Client: What is the target, and where is the site?

Consultant: It is a Myb/SANT-like domain-containing protein from Sesamum alatum, possibly just one domain of it. The site is mostly loops, with some helix and strand.

Client: Here is the target sequence: MTRSNPSPHAKAVTNVCWKYVPKPAISPPIQQKHLYTPIWTSAHDQCFIDALWDKAMAGCSDVDSFNNIEAIKYATTVVNLVMKEAFTVDANCDRYNKLRERYKTFSYLISQPEIHWDRWGNTMHAPTEFWQLMFERFPLVKAYEHFGELNYTALRAIFEGCVPHGARPSRRGCNNEVIDVDAIVELSSGSDDN

And the starting 86-residue minibinder: MSYSDLSPEEREEEDEQTRQDIEAVKDYIDRVRAAGRASGDMSQEDLDELLSFKEQLEDLRDGGLDQYRKFRIYNVMLNAYDFIAQ

Co-folded model of the target and the binder:
């Protein structure tokens, strides 16, 4: 029998892209209390946002709709693999909706004349009475009393589309639509039970 | 009670978390710089900007950890992350 495979050469894989260097999870103390939980840390949040952003950027070069459900399924797979978790798509639909609320809340804040957002410092300044009114109306605002949104650029790309040229993506799936968790569960249960 | 009402123990716990975060981000920047040099994917200008973030963190830490400096420190970290994500 003369069919022998040649010896495989040792692969010298030394070209590590700097994108794969693990990013440490950090969080200003006030944001730690209001944005994350013991189960969903800033590292989970960053991983999920990055995966959603990758999907949003891929969809932006395509005229077809950005599919929120497919993006959430993908990002769930990424978080589960990278963070060694077993989150369901249903649970991460809730996280996606919380990210949308977070983006909308911060966008509303920075549009207010009482707010000074120091973009260089990513710090937030407003009179005490303004904060008191906002805390009553939007409890999430407490996260932004001193610091702006860590992931604003990524969240804007995810929820407003990937190209802010002054022309907005016209796709409904990309714009501010709240995901119906019950509808996703019906679709995902059929797919995920395999 | 407001943020300024933290006990001395609570303040020291916060300060220690901040110190740990500073060292973690400095190490991250060093690793990103090393990978960028090895791959050739980063310009010298980008490598120098990364070093500037590291130096800013060191300068702010050395000035003491009061409430205002902590806000500045986390801001530098956020700016470094945004720069790297570009």
């Amino acid at each position: 029998m003369t069919r022998s495979n040649p010896s495989p050469h040792a692969k010298a894989v030394t070209n590590v892209c700097w994108k794969y260097v693990p990013k440490p999870a950090i969080s200003p103390p006030i944001q730690q209390k209001h944005l994350y939980t013991p189960i969903w840390t800033s590292a989970h949040d960053q991983c999920f946002i990055d995966a959603l952003w990758d999907k949003a950027m891929a969809g932006c070069s395509d005229v077809d709709s950005f599919n929120n459900i497919e993006a959430i399924k993908y990002a769930t797979t990424v978080v589960n693999l990278v963070m060694k978790e077993a989150f369901t798509v249903d649970a991460n639909c809730d996280r996606y909706n919380k990210l949308r609320e977070r983006y909308k809340t911060f966008s509303y804040l920075i549009s207010q004349p009482e707010i000074h957002w120091d973009r260089w410092g990513n710090t937030m300044h407003a009179p005490t009475e303004f904060w008191q009114l906002m805390f009553e109306r939007f409890p999430l605002v407490k996260a932004y009393e001193h610091f702006g949104e860590l992931n604003y650029t990524a969240l804007r790309a995810i929820f407003e589309g990937c190209v802010p040229h002054g022309a907005r993506p016209s796709r409904r799936g990309c714009n501010n639509e709240v995901i119906d968790v019950d509808a996703i569960v019906e679709l995902s249960s059929g797919s995920d039970d395999n | 009670m407001s943020y300024s009402d933290l006990s001395p123990e609570e303040r020291e716990e916060e300060d220690e978390q901040t110190r740990q975060d500073i060292e973690a981000v400095k190490d991250y920047i060093d690793r990103v710089r090393a990978a960028g040099r090895a791959s050739g994917d980063m310009s010298q200008e980008d490598l120098d900007e990364l070093l500037s973030f590291k130096e800013q963190l060191e300068d702010l830490r050395d000035g003491g950890l009061d409430q205002y400096r902590k806000f500045r420190i986390y801001n530098v970290m956020l700016n470094a992350y945004d720069f790297i994500a570009q």

Consultant: That binder has no reliably predicted placement. All structures and effects here come from prediction, and real binding may differ.

Client: What do the binder edits Q56M, Y74M and L78K do?

Consultant: The mutant is a poorer predicted binder than the start. Position 56 is in helix 2, and 74 and 78 are in helix 3. Neither design docks convincingly, so contacts offer no explanation.

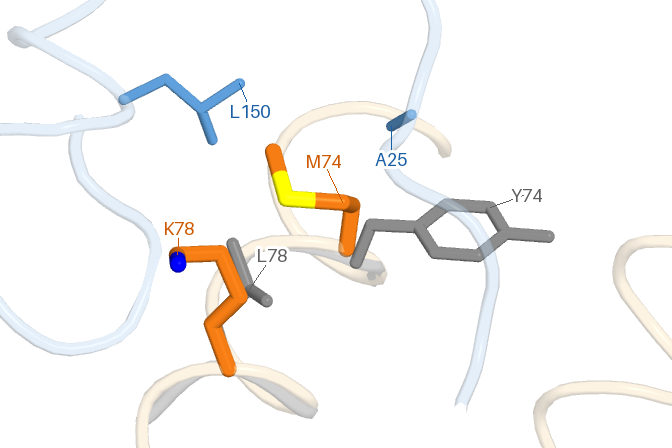
Y74M and L78K with target A25 and L150, showing old side chains in gray, new ones in orange and target residues in blue. Here and below, any dashes link polar atoms that lie close in one sampled model; only those that persist from model to model count as bonds in the text.

Client: And V25M, in helix 1, with Y74P?

Consultant: It is predicted to bind worse, again without a dependable pose. Proline could disrupt helix 3, but that is an inference.

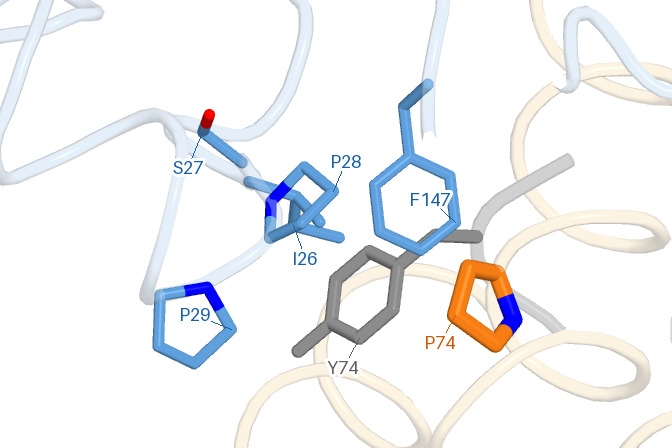
Y74P with target I26, S27, P28, P29 and F147.

Client: What about Y74E with L78F?

Consultant: This too is a poorer predicted binder. Helix 3 trades one aromatic ring for an acid and gains another, but its placement remains uncertain.

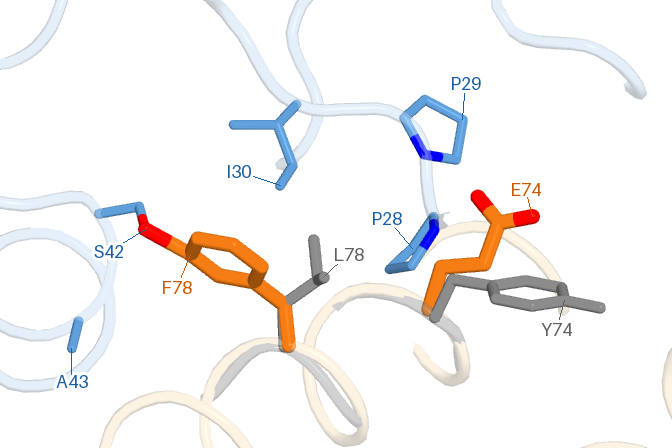
Y74E and L78F with target P28, P29, I30, S42 and A43.

Client: Y28D in helix 1, with M77F in helix 3?

Consultant: The pair is predicted to bind worse. No trustworthy interface shows why, and the start remains the incumbent.

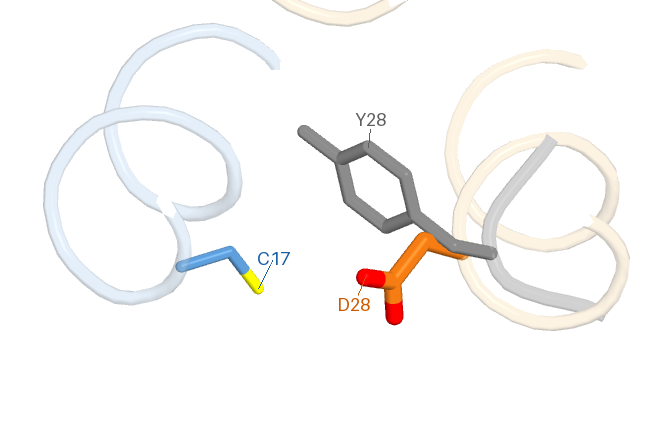
Y28D with target C17.

Client: How about F71A with M77I?

Consultant: That is a better predicted binder and becomes the incumbent. A defined pose appears, with A71 against target T123 and F147, and I77 against target I26. Removing a bulky ring may let helix 3 approach, though either edit could be responsible.

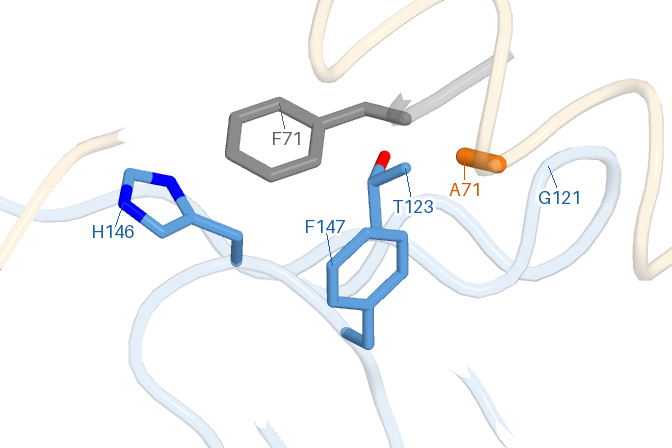
F71A with target G121, T123, H146 and F147.

Client: What follows from E14W, D21N and L78Y?

Consultant: This mutant is predicted to bind far better, and all three edits carry forward. In helix 1, W14 keeps the glutamate's contact with target P29 and adds F147, while N21 still touches target I26. L78 meets only target L150; Y78 also reaches Q46 and N151 and hydrogen-bonds to the I26 backbone. Binder Y68 gains a hydrogen bond to target D118. The larger rings plausibly fill space at the interface, but no edit is isolated.

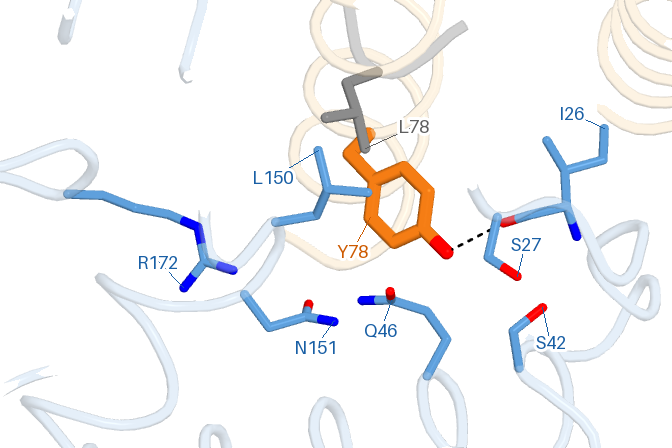
L78Y with target I26, S42, Q46, L150 and N151.

Client: And M1I with D82A?

Consultant: It is a far poorer predicted binder. At the binder's tip, position 1 moves from grazing target H146 to contacting K33 and H34. In helix 3, A82 removes a charge near the like-charged target D50, which looks helpful. However, the pose shifts, and binder W14 loses target F147 while binder Y68 loses its bond to target D118.

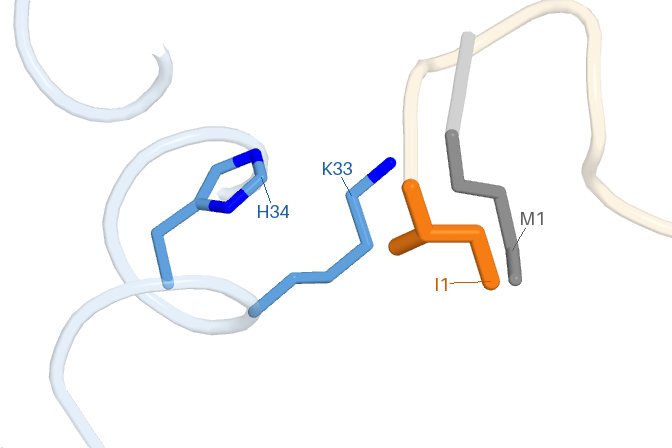
M1I with target K33 and H34.

Client: What happens with Y68Q, Y78N and Y81S?

Consultant: The mutant is predicted to bind much worse and has no reliable pose. Besides the contacts of Y68 and Y78, it gives up those of Y81, which lies against target K23, P24 and Q46 and hydrogen-bonds to the P24 backbone. Smaller polar side chains probably cannot cover the same surface from helix 3.

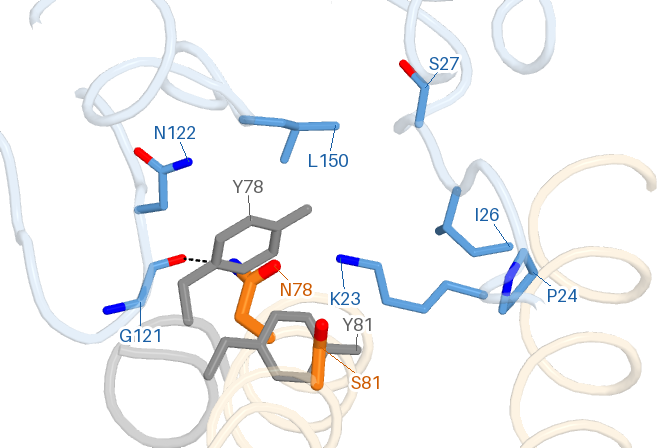
Y78N and Y81S with target K23, P24, I26 and L150.

Client: Y68W with I77E?

Consultant: A much poorer predicted binder results, with uncertain docking. Tryptophan lacks the hydroxyl suited to target D118, and glutamate puts charge where I77 meets the nonpolar target I26. Either could contribute.

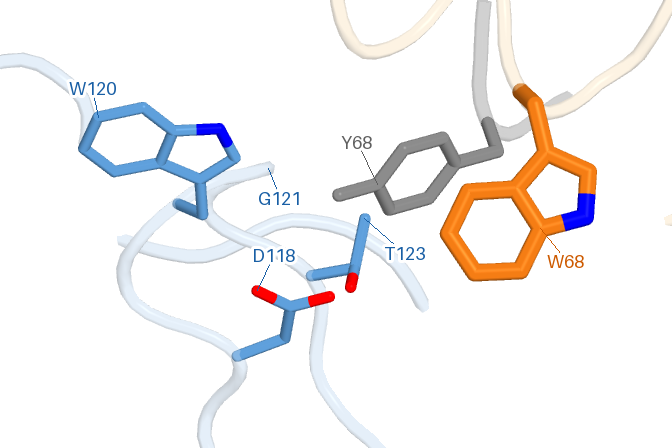
Y68W with target D118, W120, G121 and T123.

Client: And Y74F with Y78K?

Consultant: They make a poorer predicted binder. Y74 contacts target I26, S27, P28, F147 and L150; in the shifted pose, F74 keeps only I26 and L150 and adds N122. K78 finds no lasting contact, suggesting that a flexible, charged chain substitutes badly for the tyrosine.

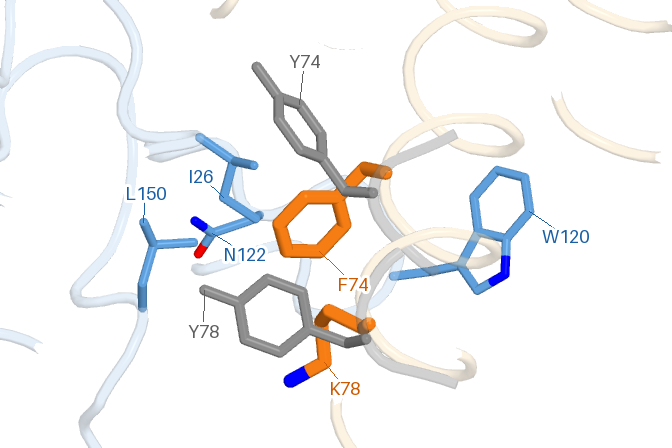
Y74F and Y78K with target I26, W120, N122 and L150.

Client: What do Q17E and R69G do?

Consultant: The mutant is predicted to bind better and is the new incumbent. Position 17, in helix 1, goes from brushing target P29 to brushing S27, and position 69, in helix 3, has no consistent contact either way. Binder D82 and Q86 now meet target W53, but the edited residues' own contacts do not explain the gain.

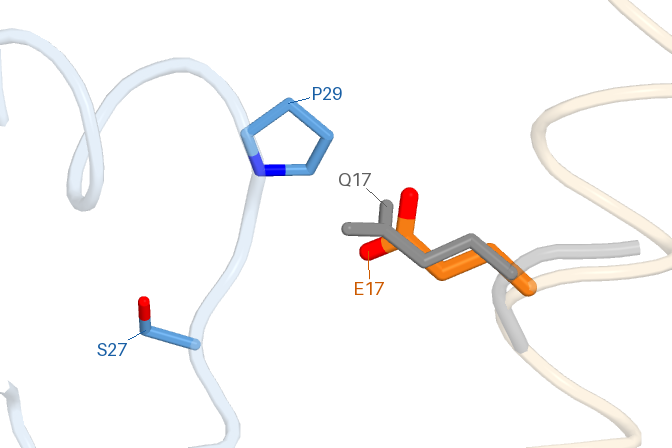
Q17E with target S27 and P29.

Client: How do Y78L and Y81L fare?

Consultant: This is a far poorer predicted binder, lacking a credible pose. Leucine is hydrophobic but cannot reproduce the tyrosines' hydrogen bonds to the backbone of target I26 and P24. Nonpolar bulk alone seems insufficient for this pair.

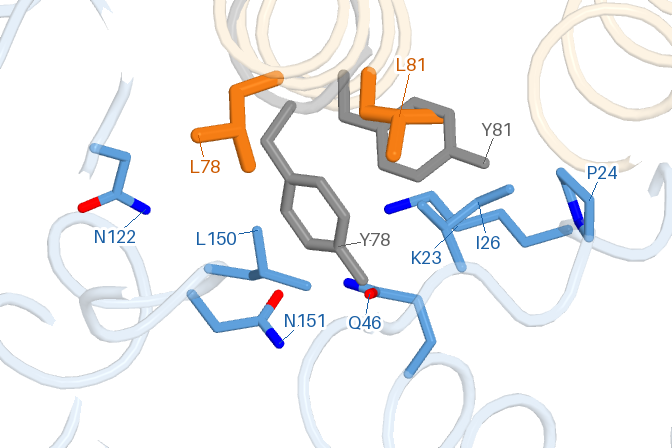
Y78L and Y81L with target K23, P24, I26, Q46 and L150.

Client: What about Y28F, R72W and D82V?

Consultant: Together they are predicted to bind far worse, and docking becomes unreliable. In the incumbent, Y28 lies along target V21 through P24, R72 in helix 3 hydrogen-bonds to the target W120 backbone, and D82 touches target W53. The loss cannot be assigned to one edit.

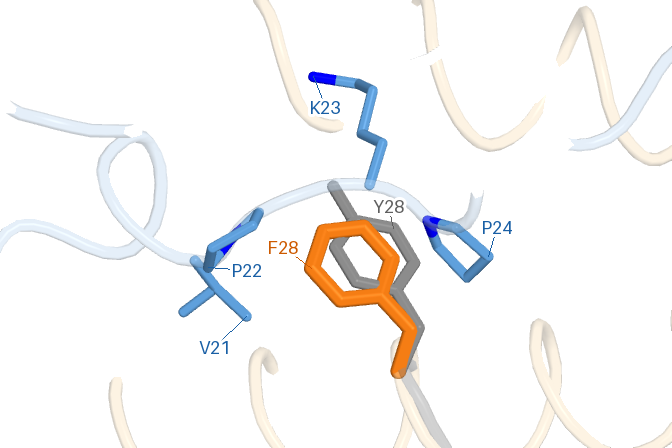
Y28F with target V21, P22, K23 and P24.

Client: W14M with Y74V?

Consultant: The pair gives a much poorer predicted binder. M14 retains only target P29, and V74 only target I26 and L150. Both lose target F147 and the pose shifts, perhaps because the smaller side chains cannot span the gap.

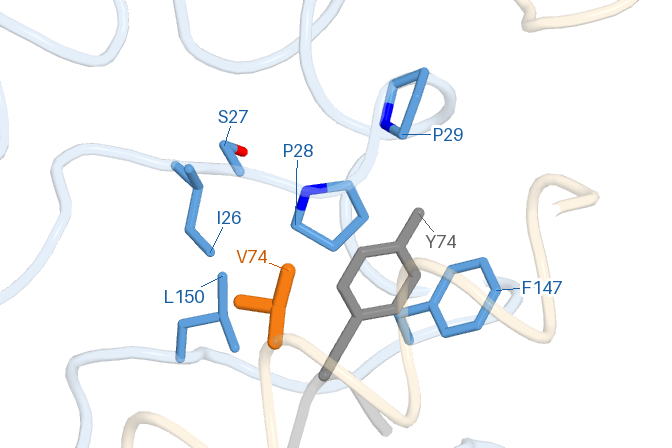
Y74V with target I26, S27, P28, F147 and L150.

Client: And W14I with Q86W?

Consultant: This mutant is predicted to bind far worse. At the binder's end, W86 touches target W53 just as glutamine does. I14, like methionine, keeps target P29 but loses F147, and the pose moves. The repeated pattern suggests that W14's large ring matters.

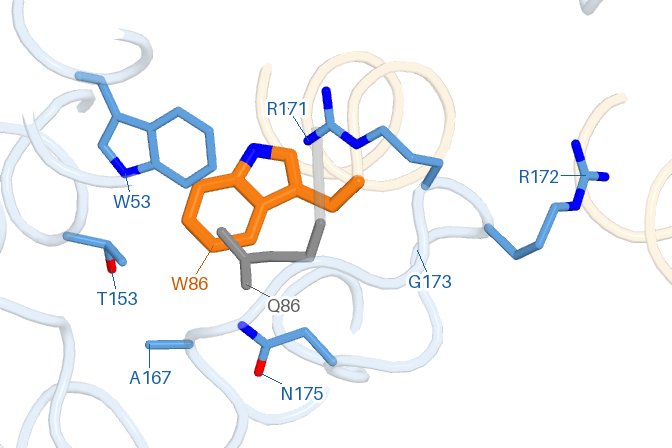
Q86W with target W53, T153, R171, R172 and G173.

Client: What of Y68S with R72V?

Consultant: It is predicted to bind about as well, and the incumbent stays. S68 gives up the hydrogen bonds to target D118 and G121, while V72 loses the one to target W120 and only grazes G121. New contacts, binder E17 with target Q32 and binder A35 with target V16, may compensate. So the earlier losses probably do not hinge simply on Y68's bonds.

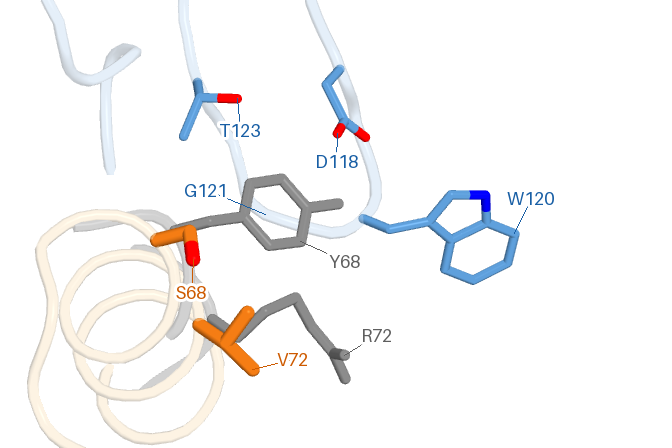
Y68S and R72V with target D118, W120, G121 and T123.

Client: Which design is best overall?

Consultant: The incumbent, carrying E14W, Q17E, D21N, R69G, F71A, M77I and L78Y. It is a far better predicted binder than the start, with a confidently modelled interface.

Its sequence is: MSYSDLSPEEREEWDEETRQNIEAVKDYIDRVRAAGRASGDMSQEDLDELLSFKEQLEDLRDGGLDQYGKARIYNVIYNAYDFIAQ

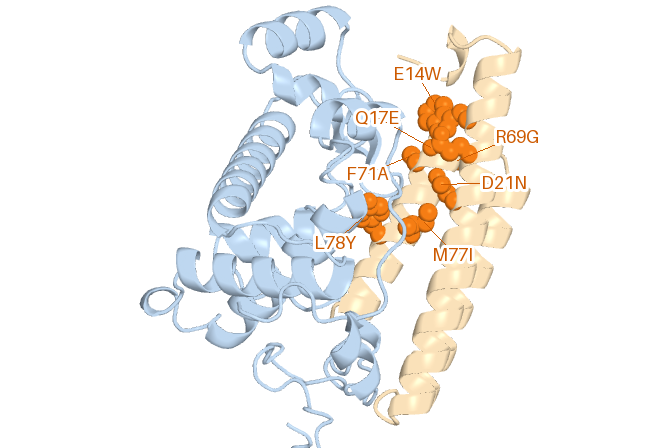
The final complex, with the target pale blue, the binder pale orange and side chains that differ from the start as orange spheres.

Client: So what does this target want?

Consultant: The predictions favor broad aromatic side chains on helices 1 and 3, although every mutant combines edits, so individual roles are inferred. Binder W14 spans target P29 and F147, Y28 covers target V21 through P24, and Y74 bridges the target's I26 loop to F147 and L150. Tyrosines at 78 and 81 combine packing with hydrogen bonds to the target backbone. A small residue at binder position 71 suits the approach to target F147, and a nonpolar one at 77 suits target I26.

The predictions argue against shrinking binder positions 14 and 74, replacing the 78 and 81 tyrosines, or putting charge at 77 or 78. Binder 68 and 72 tolerate smaller residues together, but tryptophan at either appears only in much poorer predicted binders.